The target is a putative chorismate mutase from Alloscardovia, and the sequence used here may cover just one domain of it. The binding site is a mostly helical surface where hydrophobic side chains lie among charged and polar ones.

Target sequence: MNAENSADNTEISSASLGADAPDTVIEATREIEHLRENIDEIDDEIVRLLARRFRITEKVGQLKAAAGFAALDAAREERQLTRMSGLAVDCGLSPTIAHAYRDFVVTASKKRHEDIAAGR

The starting design, a 70-residue minibinder: SEQLPFDFDRLKDLPPDDREFLEDFYEVLVRRVENEDLSDKQIAELKDFFEFMANLFIDANERAQRKKKQ

Computed backbone of the complex, before any changes:
Amino acid sequence: MNAENSADNTEISSASLGADAPDTVIEATREIEHLRENIDEIDDEIVRLLARRFRITEKVGQLKAAAGFAALDAAREERQLTRMSGLAVDCGLSPTIAHAYRDFVVTASKKRHEDIAAGR
Amino acid sequence: SEQLPFDFDRLKDLPPDDREFLEDFYEVLVRRVENEDLSDKQIAELKDFFEFMANLFIDANERAQRKKKQ
Repeated sequence: MNAENSADNTEISSASLGADAPDTVIEATREIEHLRENIDEIDDEIVRLLARRFRITEKVGQLKAAAGFAALDAAREERQLTRMSGLAVDCGLSPTIAHAYRDFVVTASKKRHEDIAAGR
Repeated sequence: SEQLPFDFDRLKDLPPDDREFLEDFYEVLVRRVENEDLSDKQIAELKDFFEFMANLFIDANERAQRKKKQ
């Protein structure tokens, strides 16, 4: 009896396979590992793009504070959301998820711009 | 919230600023669920998106901690 159980979802890896695993299981495990590597690369790019985006919004916040500009341009926000929703549909991404992403980046930008305006 | 359950203990090892940010973002999503008439599918998508973003922070922090130990 195999003491290790491959039913544990967090243990799908070549390292957890017994020497006698069927070829179909080996092939599926290898493909899952490759797909996970691709996902990791995509996630790394997302983190880098978010960091770049936040550096740009920090510069915007500094310019707003220096010029005394009011906070949010509601018309620009509405245009951006419309554009993102359209792109989401074109790419096959749920507009609900695109809107949640917009909420995410707006939350970060507002907090950072408030800190900049307060000298923090 | 009951509609967006999340185990915040998973965020305990994050830098305080990252933890506070994710908590603020979660509250924005809770307010949206409370103020909009969202379908069960839309609420599930919001939950999935929050999980995805939280996991990005958790994974990045774990990778950073391992590199500092090297």

Every structure and binding effect here is computed rather than measured.

The binder's helix 2 lies along the target from H99 to K111, while helix 3 touches the stretch from S94 to F104 and reaches the target's acidic D43 and D44. Each trial mutates the best binder so far, which we call the template.

## Trial 1: F25L, L56I and Q65K

The F25L, L56I, Q65K variant is predicted to bind the target less avidly than the template. F25, on helix 2, normally rests against the target's D103 and F104. On helix 3, L56 meets target D43, and Q65 has no lasting contact. The variant cannot be placed reliably, so its contacts are unknown. Losing the aromatic ring is one plausible cost. The template stays.

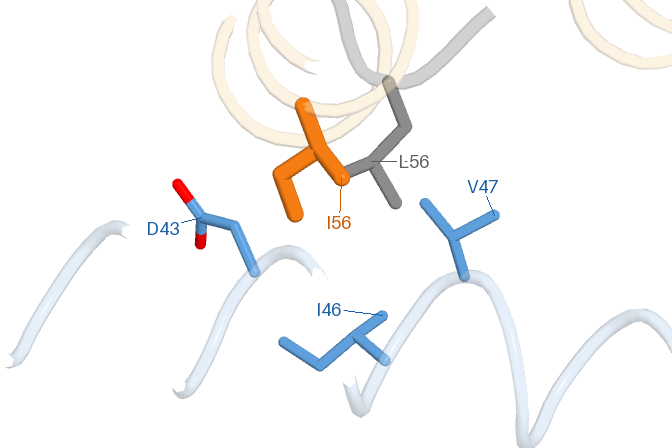
L56I beside target D43, I46 and V47, with the old side chain gray, the new one orange and target residues blue. Throughout, dashed lines are the polar contacts of just the one model drawn; the discussion ignores those that don't recur across predictions.

## Trial 2: E20W, F52N and M53I

According to the prediction, the E20W, F52N, M53I variant binds worse than the template. E20, on helix 2, forms a salt bridge with target K111, which tryptophan cannot do. On helix 3, F52 grazes target D43 and I46, and M53 sits against F104. With the new arrangement uncertain, no single mutation can be blamed, and none is kept.

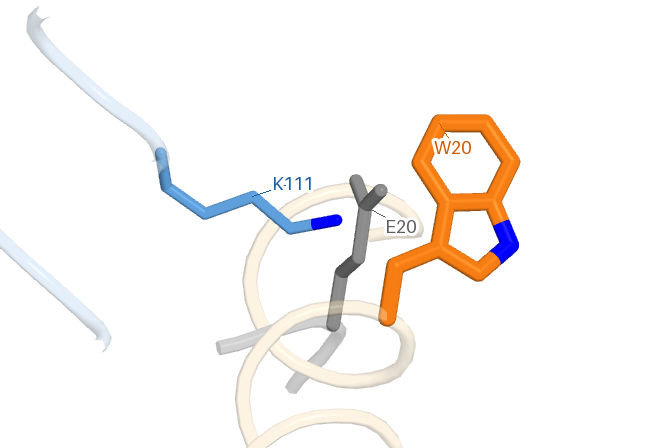
E20W next to target K111.

## Trial 3: F52V and M53V

Set against the template, F52V with M53V comes out worse in predicted binding. Valine is short and favors helices less than methionine does, so it may fail to reach target F104 from position 53, or the pair may unsettle helix 3. There is no dependable model of the complex to test either idea, and both mutations are dropped.

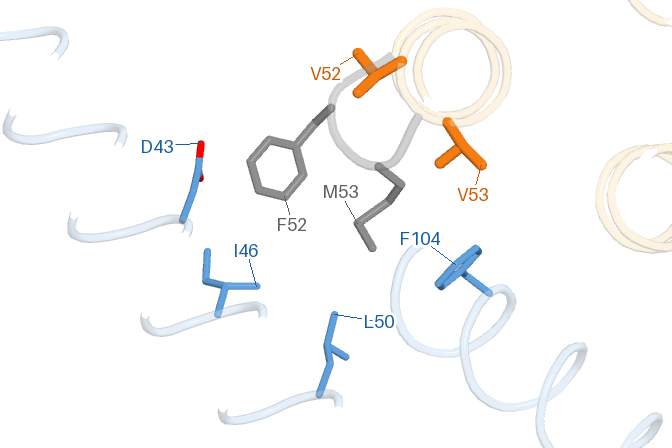
M53V and F52V with target D43, I46, L50 and F104.

## Trial 4: M53I and D59R

M53I with D59R seems to help predicted binding a great deal. I53 keeps methionine's contact with target F104. Further along helix 3, D59 has no regular partner, whereas R59 forms a salt bridge with target D43. The binder's F52 also settles against target I46, while E45 stops packing against target T96.

Swapping a negative charge for a positive one beside an acidic patch makes chemical sense, though this trial cannot divide the credit. Both mutations enter the template.

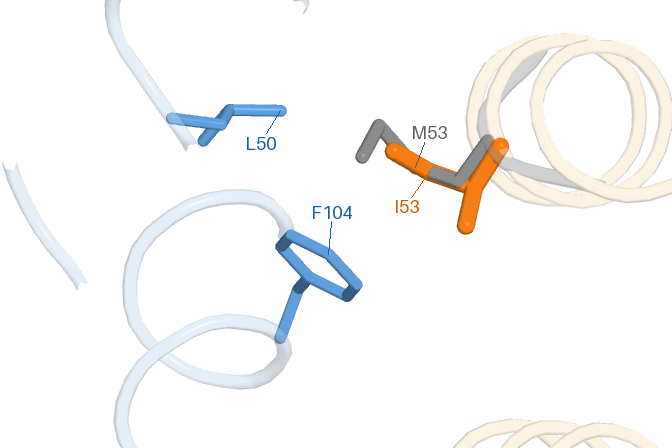
M53I near target L50 and F104.

## Trial 5: F49M, I53Y and N55L

The F49M, I53Y, N55L variant is expected to bind far less avidly than the template. All three sit on helix 3, where F49 nestles among target I97, A100, Y101 and F104, I53 touches F104, and N55 has no consistent contact. No clear binding mode emerges. Methionine may fill the ring's space poorly, or tyrosine may crowd the interface. The template is unchanged.

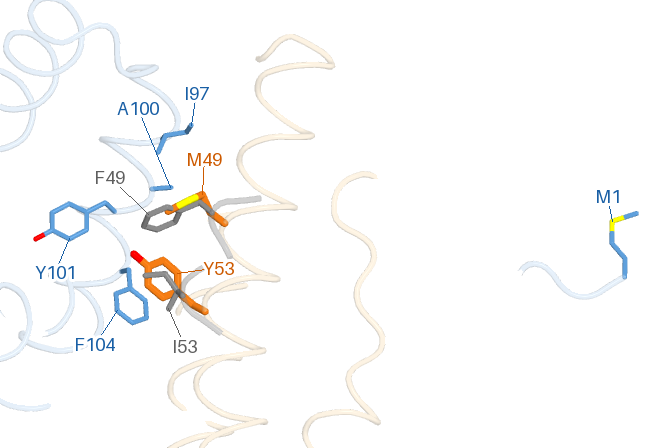
F49M and I53Y with target residues including I97, A100, Y101 and F104.

## Trial 6: Q42E

According to the prediction, Q42E binds much like the template. Q42, on helix 3, both touches target T96 and hydrogen-bonds to it. The similarly shaped glutamate keeps the packing but loses the bond, and the binder's R32 loses its hydrogen bond to target H99. Neither bond looks decisive here. Q42 stays.

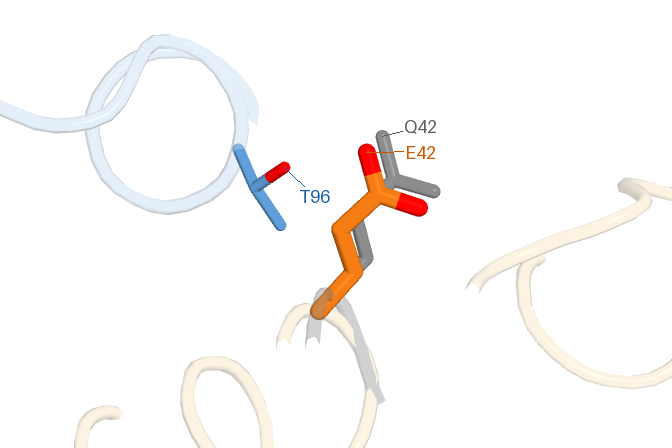
Q42E beside target T96.

## Trial 7: F21T

Compared with the template, F21T comes out ahead in computed binding. On helix 2, phenylalanine covers target F104, T107 and A108, while threonine reaches only A108. Other binder residues gain packing, however: E20 against target K111, F25 against A100 and F57 against F104. A smaller side chain may let its neighbors sit closer. T21 is carried forward.

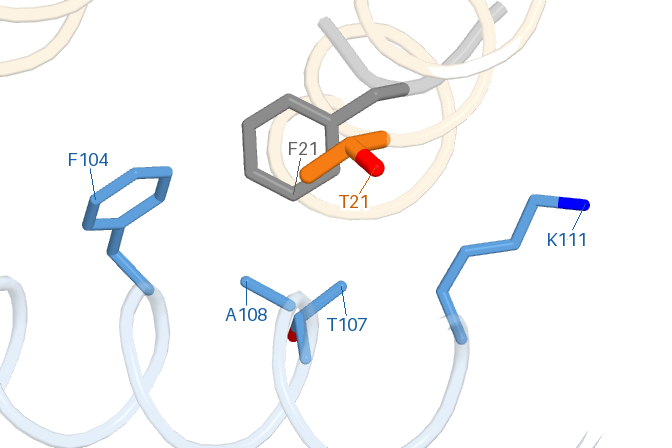
F21T with target F104, T107, A108 and K111.

## Trial 8: F25I, R32A and E45R

Together, F25I, R32A and E45R seem to hurt predicted binding badly. On the template's helix 2, F25 lies across target A100, D103 and F104, and R32 bonds to H99 and D103. On helix 3, E45 hydrogen-bonds to target S94 and touches I97. The variant's placement is unresolved, but removing a ring, trimming an arginine and reversing a charge could disturb all of these. None is kept.

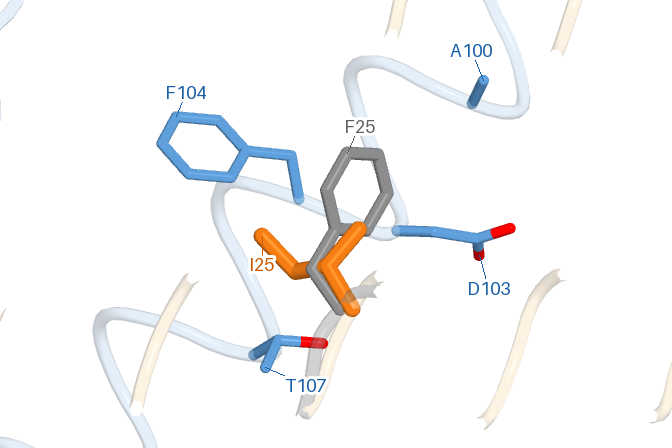
F25I laid onto the template's pose, with target A100, D103, F104 and T107.

## Trial 9: L56I, R59S and R66K

The L56I, R59S, R66K variant is predicted to bind about as well as the template. Along helix 3, isoleucine preserves leucine's contact with target V47, and neither residue at 66 engages the target steadily. S59 gives up the salt bridge to target D43, and the binder's R63 loses its bridge to D44. These charge pairs appear dispensable here. The template stays.

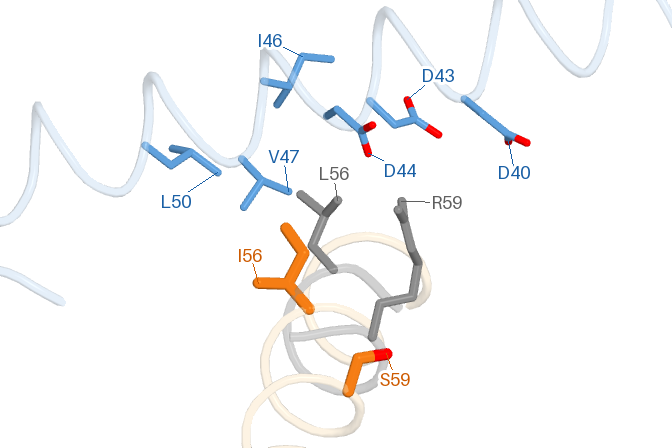
L56I and R59S with target D40, D43, D44, I46, V47 and L50.

## Trial 10: I53M

The prediction has I53M, a return to the starting residue, binding essentially no differently from the template. Both hydrophobic side chains reach target F104 from helix 3, and with methionine the binder's T21 touches that ring too. Isoleucine therefore has no evident advantage in this background, though it remains in the template.

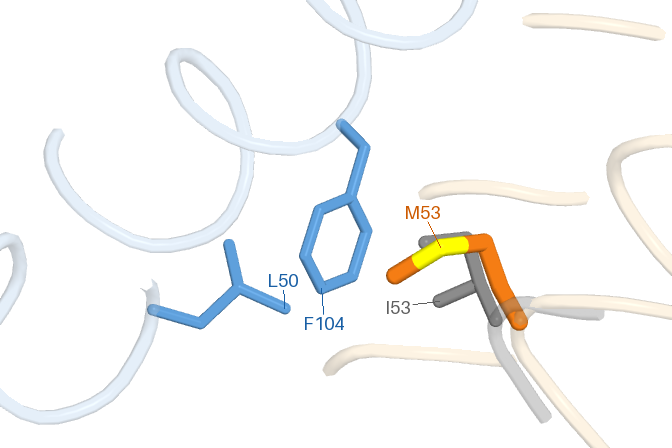
I53M near target L50 and F104.

## Trial 11: F25K and F49M

F25K with F49M falls far below the template in predicted binding. The two rings approach from different helices, F25 meeting target A100, D103 and F104, and F49 meeting I97, A100 and Y101. The variant has no trustworthy placement. Lysine could in principle pair with target D103, but a charge may be costly in such a hydrophobic spot, and F49M may add to the loss. Both rings stay.

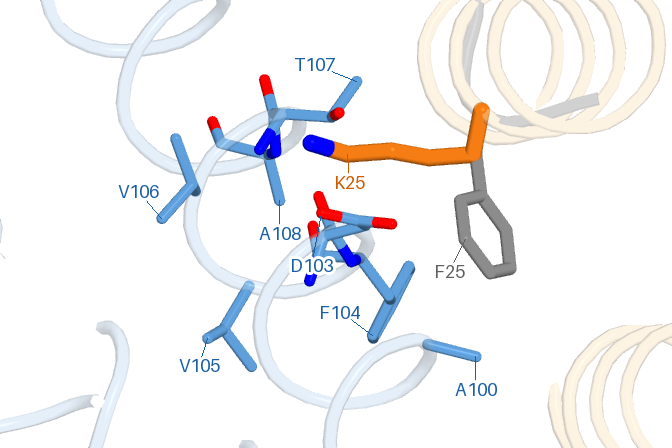
F25K laid onto the template's pose, with target A100 and D103 through A108.

## Trial 12: L22F, F52L and I53L

In the model, L22F, F52L and I53L together seem to help binding. L22, on helix 2, makes no sustained contact, but F22 reaches target F104, as T21 now does too. On helix 3, L53 maintains the contact with F104, while L52 lets go of target I46. Fuller enclosure of the target's aromatic ring may outweigh that loss, although no mutation is tested alone. All three join the template.

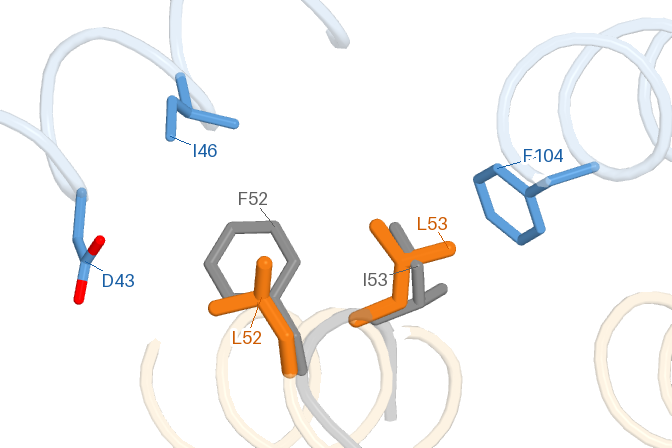
I53L and F52L with target D43, I46 and F104.

## Trial 13: R63S

The R63S variant is expected to bind about as avidly as the template. Arginine reaches from helix 3 to form a salt bridge with target D44, and serine finds no replacement partner. Exposed charge pairs often add little because water already accommodates both charges, which may be the case here. R63 is retained.

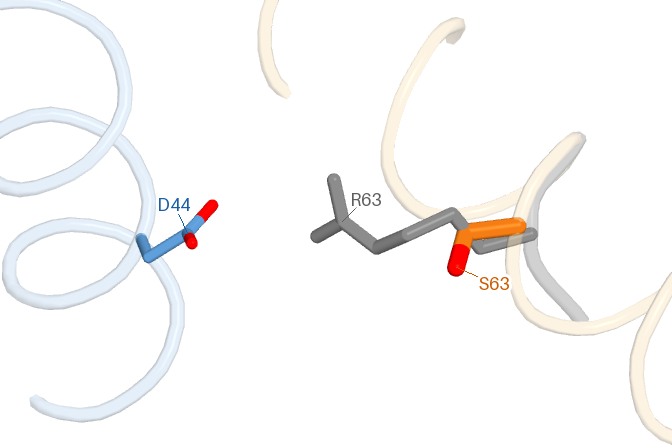
R63S beside target D44.

## Trial 14: R59K

According to the prediction, R59K binds about the same as the template. Arginine at this helix 3 position bridges to target D40 and D43, while lysine keeps the charge but holds neither steadily. As with serine in trial 9, losing the pairing seems to cost little. The template keeps R59.

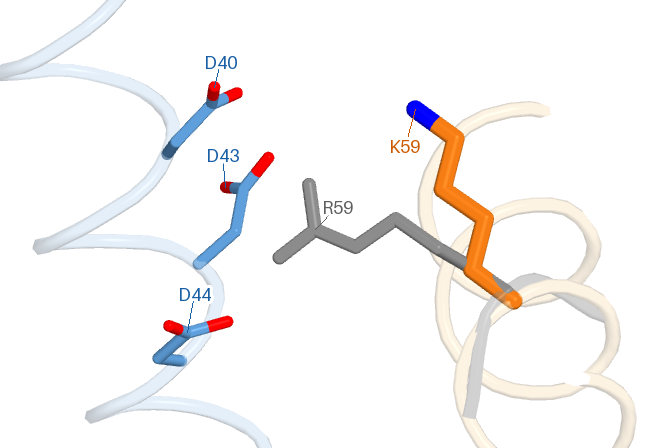
R59K with target D40, D43 and D44.

## Trial 15: T21L

T21L comes out roughly level with the template in computed binding. From helix 2, leucine keeps threonine's contacts with target F104 and A108 and adds T107. A close approach between two negative charges, the binder's D17 and target D115, also disappears. Both changes look helpful, so the contacts do not explain the tie. T21 stays.

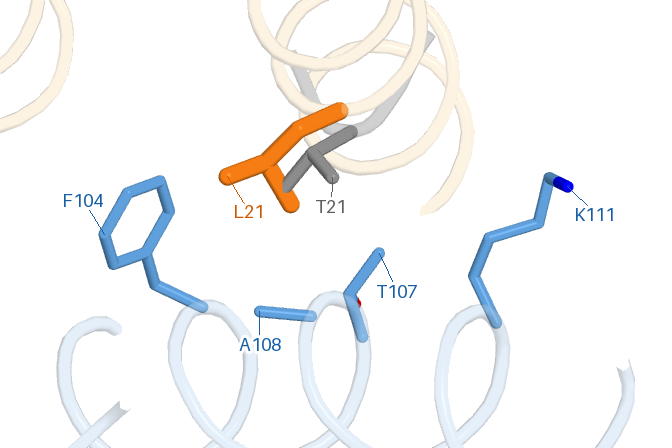
T21L with target F104, T107, A108 and K111.

## Trial 16: R32I

R32I seems to hurt predicted binding severely. Arginine on helix 2 lies against target H99, hydrogen-bonds to it and forms a salt bridge with D103. Isoleucine only brushes D103, and the binder's Q42 also loses its hold on target T96. Since this mutation comes alone, the loss traces to position 32, probably because isoleucine lacks both the reach and the charged tip. R32 stays.

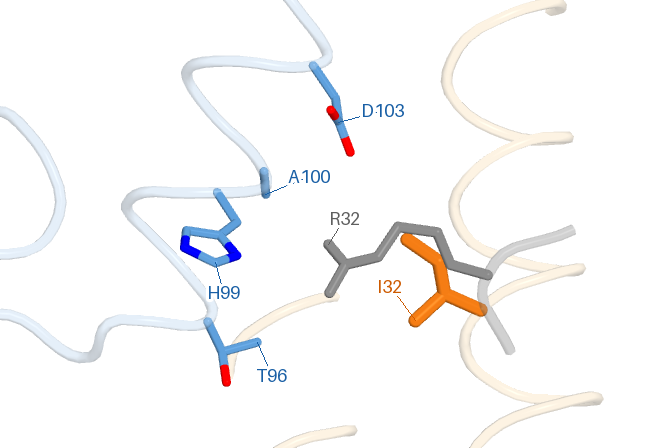
R32I with target T96, H99, A100 and D103.

## Trial 17: F25I and R63K

The F25I, R63K variant is predicted to bind far less avidly than the template. I25 still touches target D103 and F104 but misses A100, and its helix 2 neighbor F22 comes away from F104. On helix 3, K63 preserves the bridge to target D44, while R59 and A60 gain packing against target D40 and V47, respectively.

Because position 63 tolerates even serine, F25I is the likelier cause. Neither mutation is adopted.

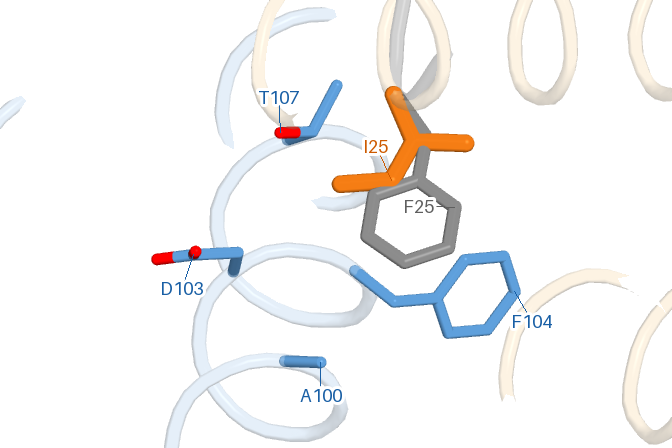
F25I with target A100, D103, F104 and T107.

## Trial 18: D17L, F22I and F25I

According to the prediction, the D17L, F22I, F25I variant binds far worse than the template. D17 pairs with target K111 but also sits near the like-charged D115, so leucine would remove both an attraction and a repulsion. The other mutations strip helix 2 of rings that meet target F104. The new contacts cannot be read with confidence, but the result fits the other F25I variants. The template stands.

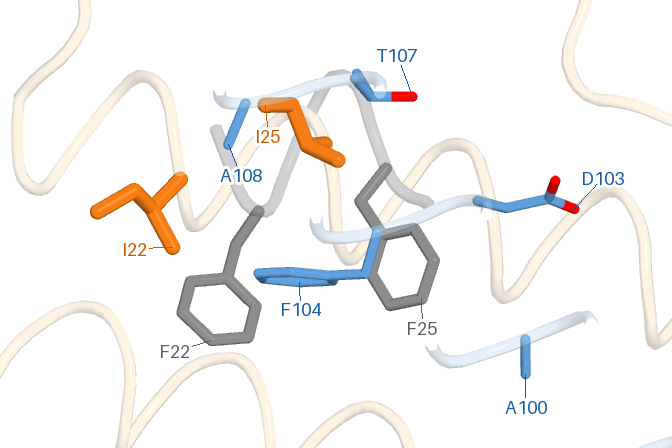
F25I and F22I with target A100, D103, F104, T107 and A108.

## Trial 19: F25Y

F25Y seems to matter little for predicted binding. Tyrosine keeps the helix 2 ring against target D103 and F104, and trades packing against A100 for a hydrogen bond to its backbone. The binder's D17 also no longer sits close to target D115. Alongside the leucine, isoleucine and lysine variants, this suggests that the aromatic ring is what counts. F25 stays.

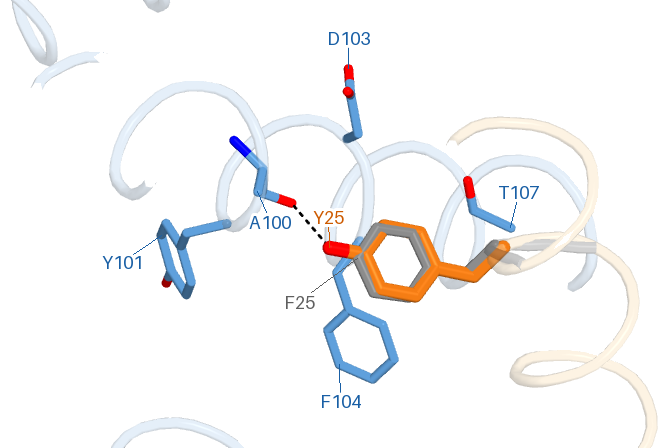
F25Y with target A100, Y101, D103, F104 and T107.

## What this target wants

The best design is the variant from trial 12, predicted to bind far better than the start. It carries F21T, L22F, F52L, M53L and D59R.

Its sequence: SEQLPFDFDRLKDLPPDDRETFEDFYEVLVRRVENEDLSDKQIAELKDFFELLANLFIRANERAQRKKKQ

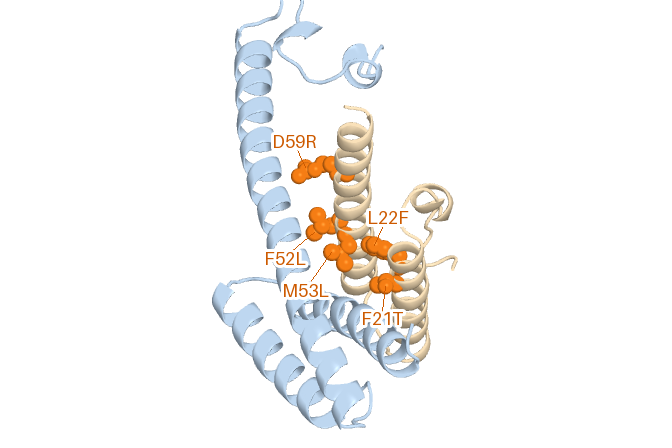
The whole final complex, with the target pale blue, the binder pale orange and side chains that differ from the start as orange spheres.

The predictions favor a largely hydrophobic enclosure around target F104, built from the binder's T21, F22, F25, L53 and F57. Position 25 appears to need an aromatic ring, either phenylalanine or tyrosine. Phenylalanine is also the safer choice at 49, against target I97, A100 and Y101. Every variant lacking either ring fares worse, though always with other mutations present. Position 53 accommodates methionine, isoleucine or leucine, and at 21 threonine does better than phenylalanine, with leucine matching threonine in a later template.

Among polar contacts, the predictions most clearly favor arginine at binder position 32, facing target H99 and D103. The salt bridges from binder positions 59 and 63 to the target's acidic patch can be lost with little predicted effect. The changes to avoid are replacing R32 with a short nonpolar side chain and giving up the rings at 25 and 49.